# A minibinder at the loops of an N-acetyltransferase

A leucine sits between a glycine and a tyrosine in one loop of an N-acetyltransferase from Solirubrobacterales, offering a partner both a greasy side chain and neighboring backbone groups. This enzyme was the target for a helical minibinder of 93 residues. All structures here were computed, and every change in binding reflects a model's assessment of the interface rather than a measurement.

Target sequence: MTIRDAQPADAEAVAAIYNEGIAEREATFETRLRDADDVREWLRGLYPVLVAELDGEIVGFARIGPYSEREVYAGIGEHGVYVTRAARRHGVGLALLEALAGAAQGIGLHKLTSRIFTTNTGSIALHQAAGFTVVGTQRRHGLLEGRWRDCVLVERLIGDAAE

Starting binder: EEEEEEELEELIEEFEEMIDRVLRRLGEEDDEEDTEEEIESKIEEYKRLIRILARRAGGNRSLRRKLYKLRRALQRLIRAFYRRIEEEEEEEQ

Co-folded model of the target and the binder:
């Protein structure tokens, strides 16, 4: 298994994995599907996009985006991790999150944070295994398909901020 | 140590000014000095420089604050550059 930076040629595979996550309704509040051009736009930016390769196939990816437009929060990245259903429970998500923390440090971020639906117990356990702390539960935090969703908020301090 | 911190502060500030100048020229109609290829190359170079500066700044909170501003400036340049390219492609059709 190899974790590496995403390349433009990976864009279709990354989009497919992301869209699988949207269809499951357990990984993201996003409802808009992404195509390869959307992914290539991520790759043009400053924030890391990593892929996991297993037996020559891309089976997962992780990315960081900005947490907020406000300058005081510029050192915080909001991240996501996505693994194909077939490749889950093979340590792919953990490897991606550990590599992503290193990449976050490499661009000067001091914290990664994400919201995970309370029903996604697998992702919560994965993040705890990757050194994230559950900060708390945000009840009725977002509206998805007409239903309020509860989220746990997770965070990991990066580099010297973790001291 | 104080010499390295002061040197890095000056480098970060000069770097931010360079990014701002490129961004300003891109927003004006007379960006004839730089081609699209030259600007794209500068952006890739700036990405590498930010990583080097982040490593050298380490845990220094004053330098980290300046790096956050620098990273945001570069992100604005990247967005503006690719937006302009998209607009020019649309106009040529």

## The binder's second and third helices

The starting binder could not be placed reliably on the target, so its residues had no dependable contacts. The first design made the mutations K47L+R61K, in helices 2 and 3 respectively. Predicted affinity moved downward. The placement remained uncertain, leaving no contacts to explain the decline.

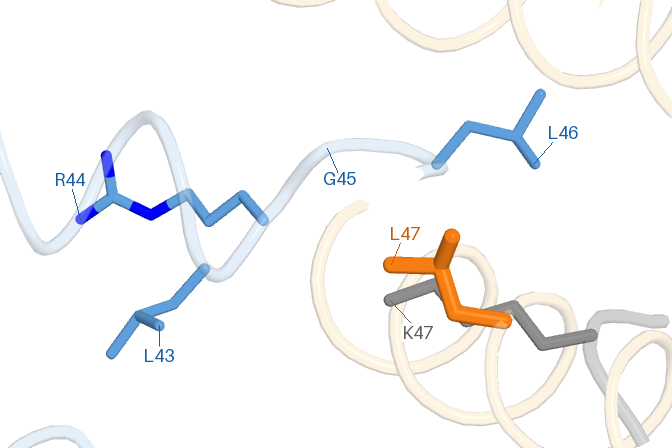
K47L near target L43, R44, G45 and L46, with the old side chain gray, the new one orange and target residues blue. Only one of the repeated predictions is pictured each time, with dashes for its possible hydrogen bonds; the text goes by what most predictions agree on, which may be fewer bonds.

R71E+R72Y replaced two helix 3 arginines, likewise without known partners. Set against the starting sequence, this variant was a weaker binder in the model. It too lacked a settled position, and the starting sequence was kept.

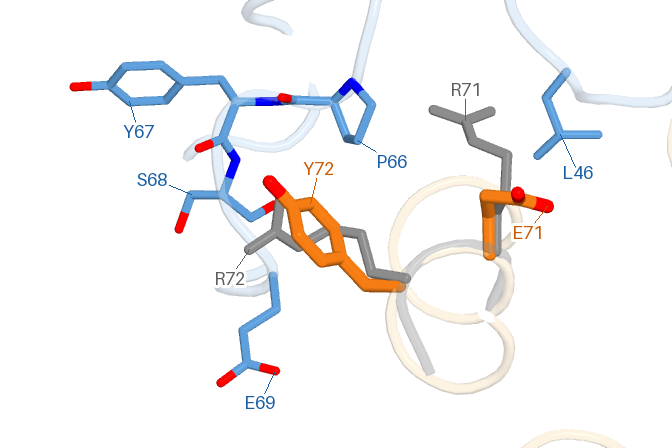
R71E+R72Y near target L46 and P66 to E69, with the old binder laid onto the new pose.

Y68N exchanged a bulky helix 3 tyrosine, also without defined contacts, for a small amide. The mutation was predicted to be favorable for binding. The binder now took a definite position, with N68 against target A74, perhaps because the shorter side chain let the helix approach that loop. This became the best design so far.

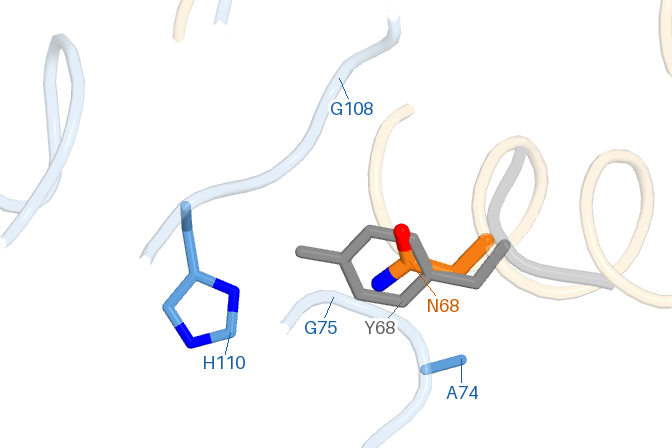
Y68N beside target A74, G75, G108 and H110.

K47T+I50L altered helix 2, where K47 hydrogen-bonded to the backbone of target R44 and G45, and I50 rested against target I107. The expected effect on affinity was severely detrimental. The defined binding mode disappeared. Threonine lacks lysine's reach, and leucine differs from isoleucine in shape, so either could have been responsible.

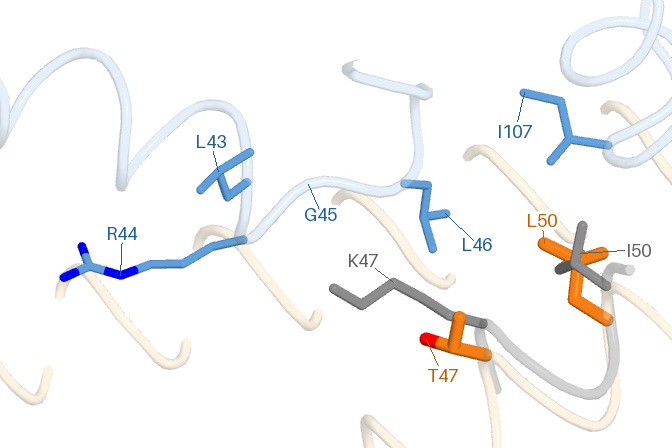
K47T+I50L beside target L43 to L46 and I107.

## The target's loops around E69 and G108

R79H replaced a helix 3 arginine that formed a salt bridge with target E69. Modelled engagement of the target was comparable to that of the best design so far. The histidine found no lasting partner, suggesting that the bridge contributed little, and the mutation was not kept.

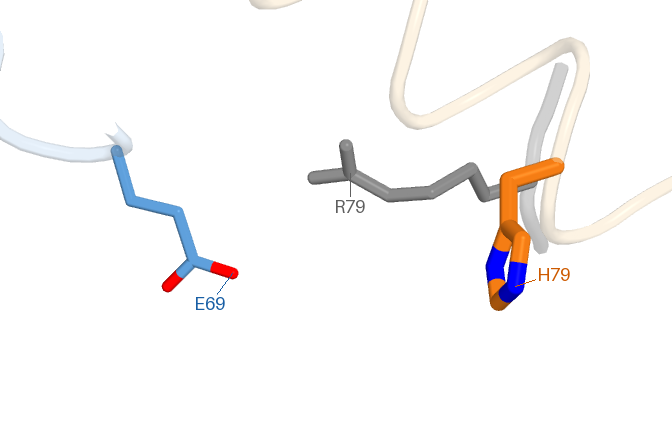
R79H and target E69.

R64I+N68K changed two helix 3 residues: R64, which grazed target G108 and H110, and N68, which lay against target A74. The pair was predicted to make binding far worse, and the binder lost its settled position. A long lysine may have restored the crowding suspected with tyrosine, although its effect could not be separated from the loss of R64.

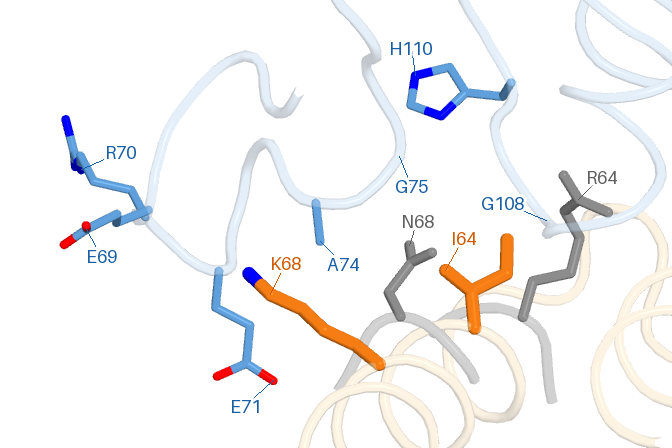
R64I+N68K near target E71, A74, G75, G108 and H110.

R64Q+L67K replaced the same arginine along with nearby L67, which only brushed target G108. Computed affinity fell steeply, and again the binder could not be placed with confidence. Such light contacts did not explain so large a loss. Both this design and the previous one removed R64, which hinted at a role for it without isolating one.

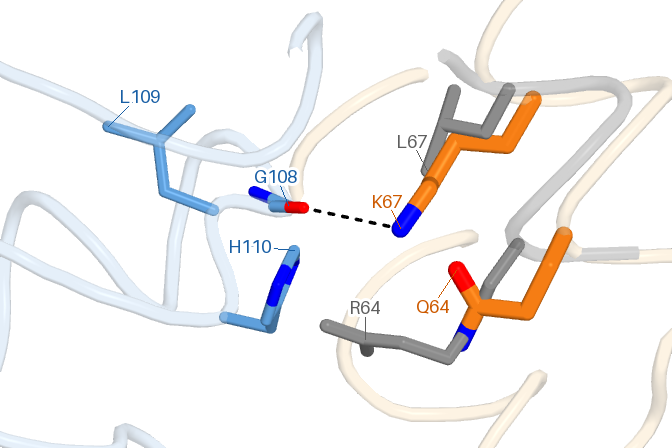
R64Q+L67K beside target G108, L109 and H110.

A54V+R72L involved both helices. Binder A54 touched target I107, while R72 hydrogen-bonded to the backbone of target E69 and lay against E71 and A74. The variant was a stronger predicted binder and became the best design so far.

V54 reached target G108 as well as I107, and L72 kept the contacts with E71 and A74 without the hydrogen bond. Elsewhere, binder R51 met target I107, binder K69 met target E71, and binder R64 formed a salt bridge with target D160, which lost a hydrogen bond to the backbone of binder G59. Closer nonpolar packing was a plausible cause, though neither mutation could be credited alone.

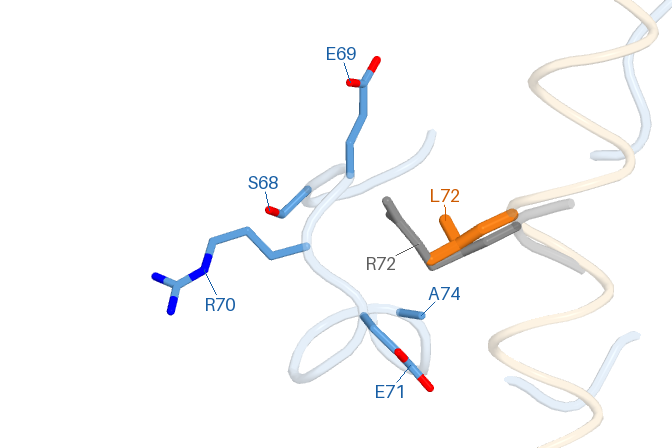
R72L beside target S68 to E71 and A74.

## The first helix and the surface around target L46

E17R reversed a charge in helix 1, at a position with no persistent target contact. It was neutral for predicted binding and was not carried forward. The arginine also stayed clear of the target, and a new contact between binder Q75 and target P66 brought no evident benefit.

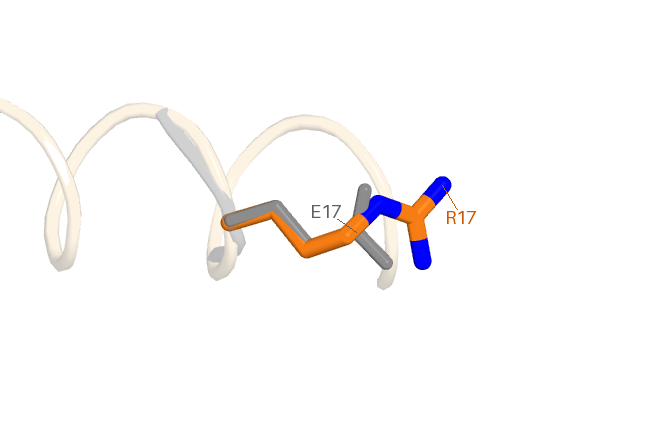
E17R, with no target residue close enough to be drawn.

I50F+Q75M came next. By this stage I50, in helix 2, no longer touched the target steadily, while Q75, in helix 3, leaned on target Y47. The expected effect on affinity was beneficial, and this became the best design so far. F50 spanned target L46 and I107, and M75 lay along G45, L46 and Y47, although binder R51 loosened its contact with I107. The two mutations probably buried more of this hydrophobic patch between them.

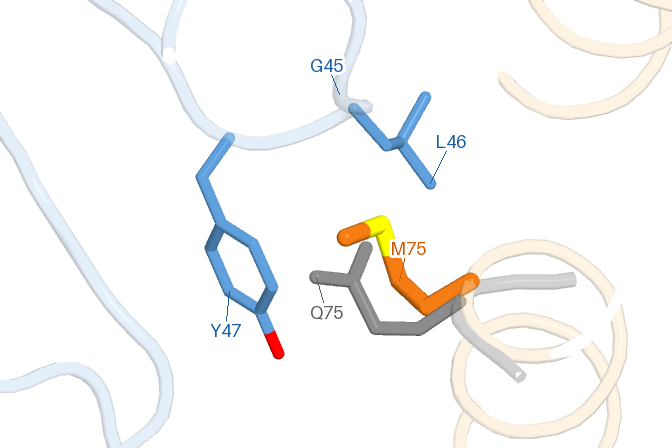
Q75M beside target G45, L46 and Y47.

## Binder position 71 and its surroundings

R51I+R71K replaced two binder arginines. R51, in helix 2, skimmed target L46, G106 and I107. R71, in helix 3, lay against target L46 and Y47 and hydrogen-bonded to the backbone of A74, I107 and G108. Modelled engagement was reduced relative to the best design so far.

I51 only grazed target G106 and I107, while K71 kept L46 and the bonds to A74 and I107 but lost Y47 and G108. Binder M75 slipped off target G45 and L46 and met P66, and binder L72 met target E69. Lysine may have covered this site less fully than arginine, but R51I could also have contributed.

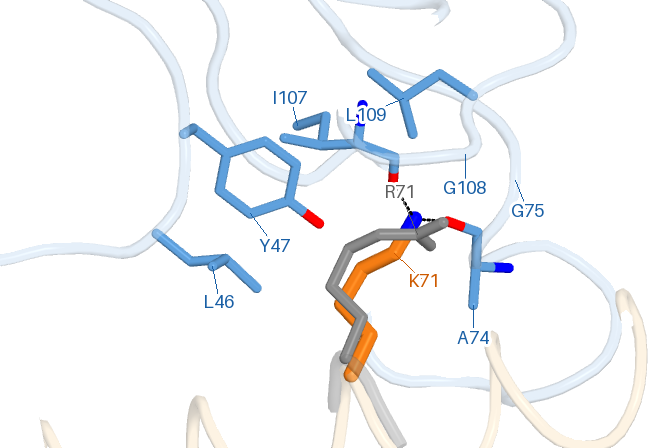
R71K among target L46, Y47, A74, I107 and G108.

R71I alone replaced that arginine, with its two packing partners and its backbone bonds, by a branched hydrocarbon. It was predicted to make the binder hold the target less well. I71 touched only target L46, so the loss of Y47, of the hydrogen bonds, or of both could have accounted for the decline.

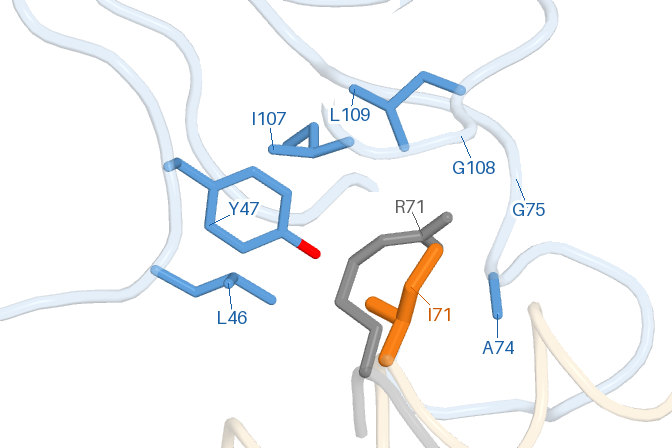
R71I among target L46, Y47, A74, I107 and G108.

E40Y+R71L put leucine in place of the same arginine and tyrosine at a helix 2 position with no regular target contact. Predicted affinity barely moved, and the pair was not kept. Y40 found no partner, while L71 retained both target L46 and Y47. Binder N68 gained a contact with target G75 and a hydrogen bond to the G108 backbone, binder I78 met target R44, and binder K47 lost its bond to target G45.

The arginine's hydrogen bonds therefore appeared replaceable. Leucine, unlike lysine and isoleucine, kept the contact with Y47, and the new bond from N68 may have helped compensate.

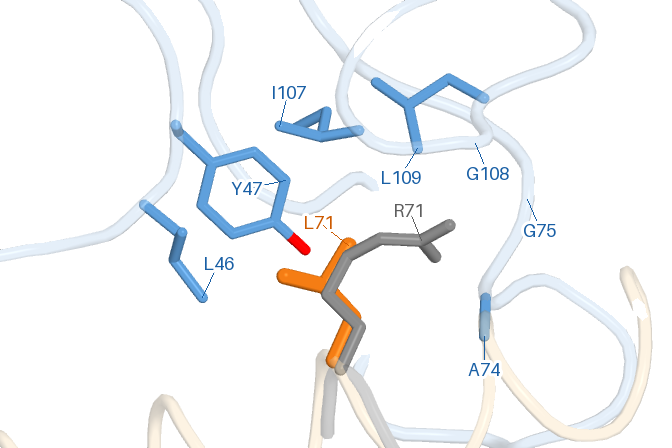
R71L among target L46, Y47, A74, I107 and G108.

R71V placed a still smaller residue where the arginine had bridged the target's loops. Set against the best design so far, it was a far weaker binder in the model. V71 reached only target L46, and binder M75 lost target G45. The series suggested that this position needed enough reach to meet Y47 as well. Valine and isoleucine also branch close to the backbone, which suits a helix less well than leucine does.

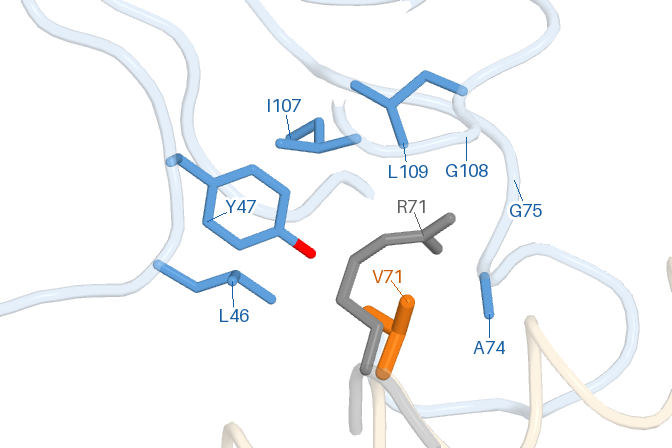
R71V among target L46, Y47, A74, I107 and G108.

## The periphery of the interface

M75Q+R79S removed the binder methionine lying along target G45, L46 and Y47, together with the arginine paired with target E69. The combination was predicted to be neutral for binding and was not kept. Q75 touched target Y47 and hydrogen-bonded to the L46 backbone, S79 had no stable partner, and binder R71 gained target L109. The salt bridge again seemed dispensable. The tolerance of glutamine also hinted that F50 had supplied much of the earlier gain, although I50F was never tested alone.

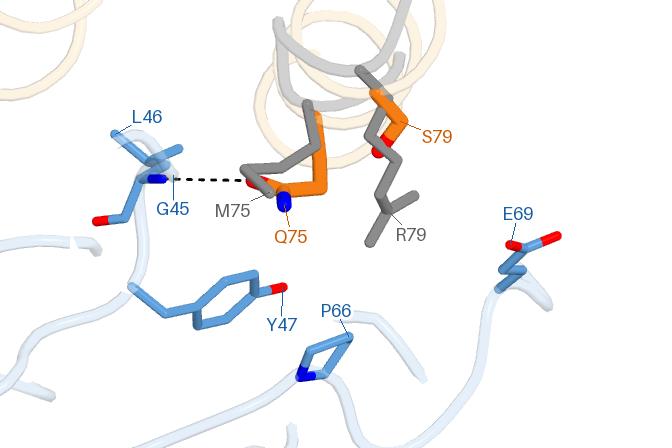
M75Q+R79S near target G45, L46, Y47, P66 and E69.

E9D+E40Y changed glutamates in helices 1 and 2, neither in steady contact with the target. No appreciable effect on affinity was expected from the model. The new residues also stayed out of the interface, and binder K47 lost its bond to target G45 at no apparent cost. The pair was set aside.

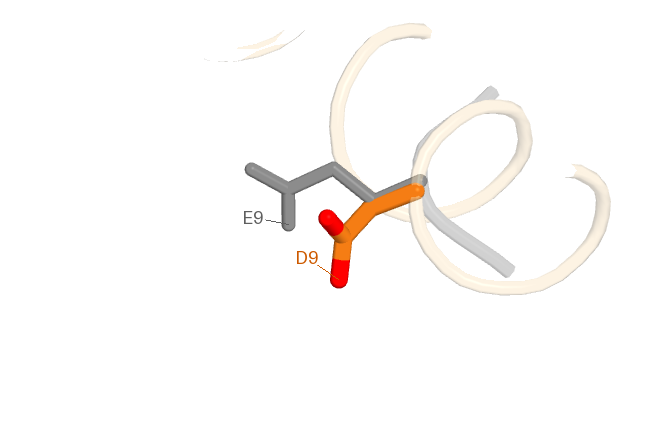
E9D, with no target residue close enough to be drawn.

E40Y was then made alone, at that same non-contacting position. Modelled engagement was comparable to that of the best design so far, which stayed in place. Y40 again touched nothing consistently, and the bond from binder K47 to target G45 was again absent. This made it unlikely that E40Y had masked a large penalty from R71L.

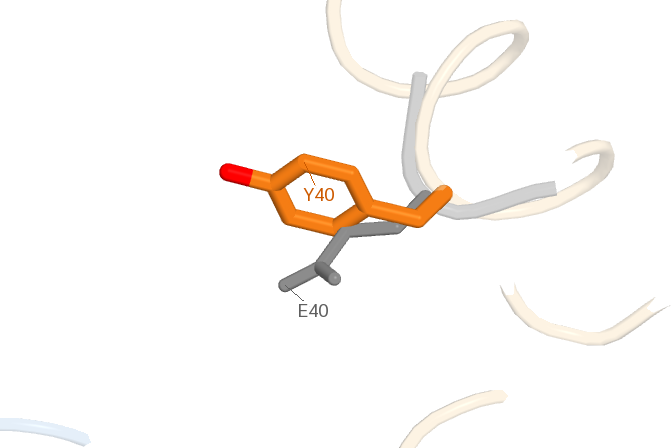
E40Y, with no target residue close enough to be drawn.

## What the target asks of a binder

The best design overall carried I50F+A54V+Y68N+R72L+Q75M. It had a confidently modelled interface and was predicted to bind far better than the starting sequence.

Final binder: EEEEEEELEELIEEFEEMIDRVLRRLGEEDDEEDTEEEIESKIEEYKRLFRILVRRAGGNRSLRRKLNKLRLALMRLIRAFYRRIEEEEEEEQ

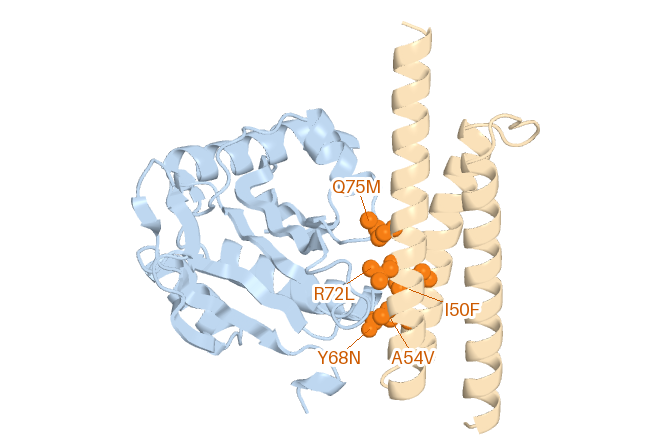
The final complex, with the target pale blue, the binder pale orange and side chains that differ from the start as orange spheres.

The predictions favored covering target L46, Y47 and I107 with well-fitted side chains from helices 2 and 3. Binder F50 and V54 supplied nonpolar bulk against I107, while F50 and L74 met L46. Binder position 71 needed to reach both L46 and Y47, as arginine and leucine did, and position 75 accepted methionine or glutamine. Near target A74, the model preferred a compact asparagine at binder position 68, alongside leucine at 72.

Binder K47, bonded to the target backbone at R44, and binder R64, paired with target D160, appeared worth retaining, although the evidence came only from paired mutations. The salt bridge to target E69 seemed optional, and the substitutions at binder positions 9, 17 and 40 offered nothing. The predictions argued against tyrosine at 68, more tentatively against lysine at 67 or 68, and against isoleucine and especially valine at 71.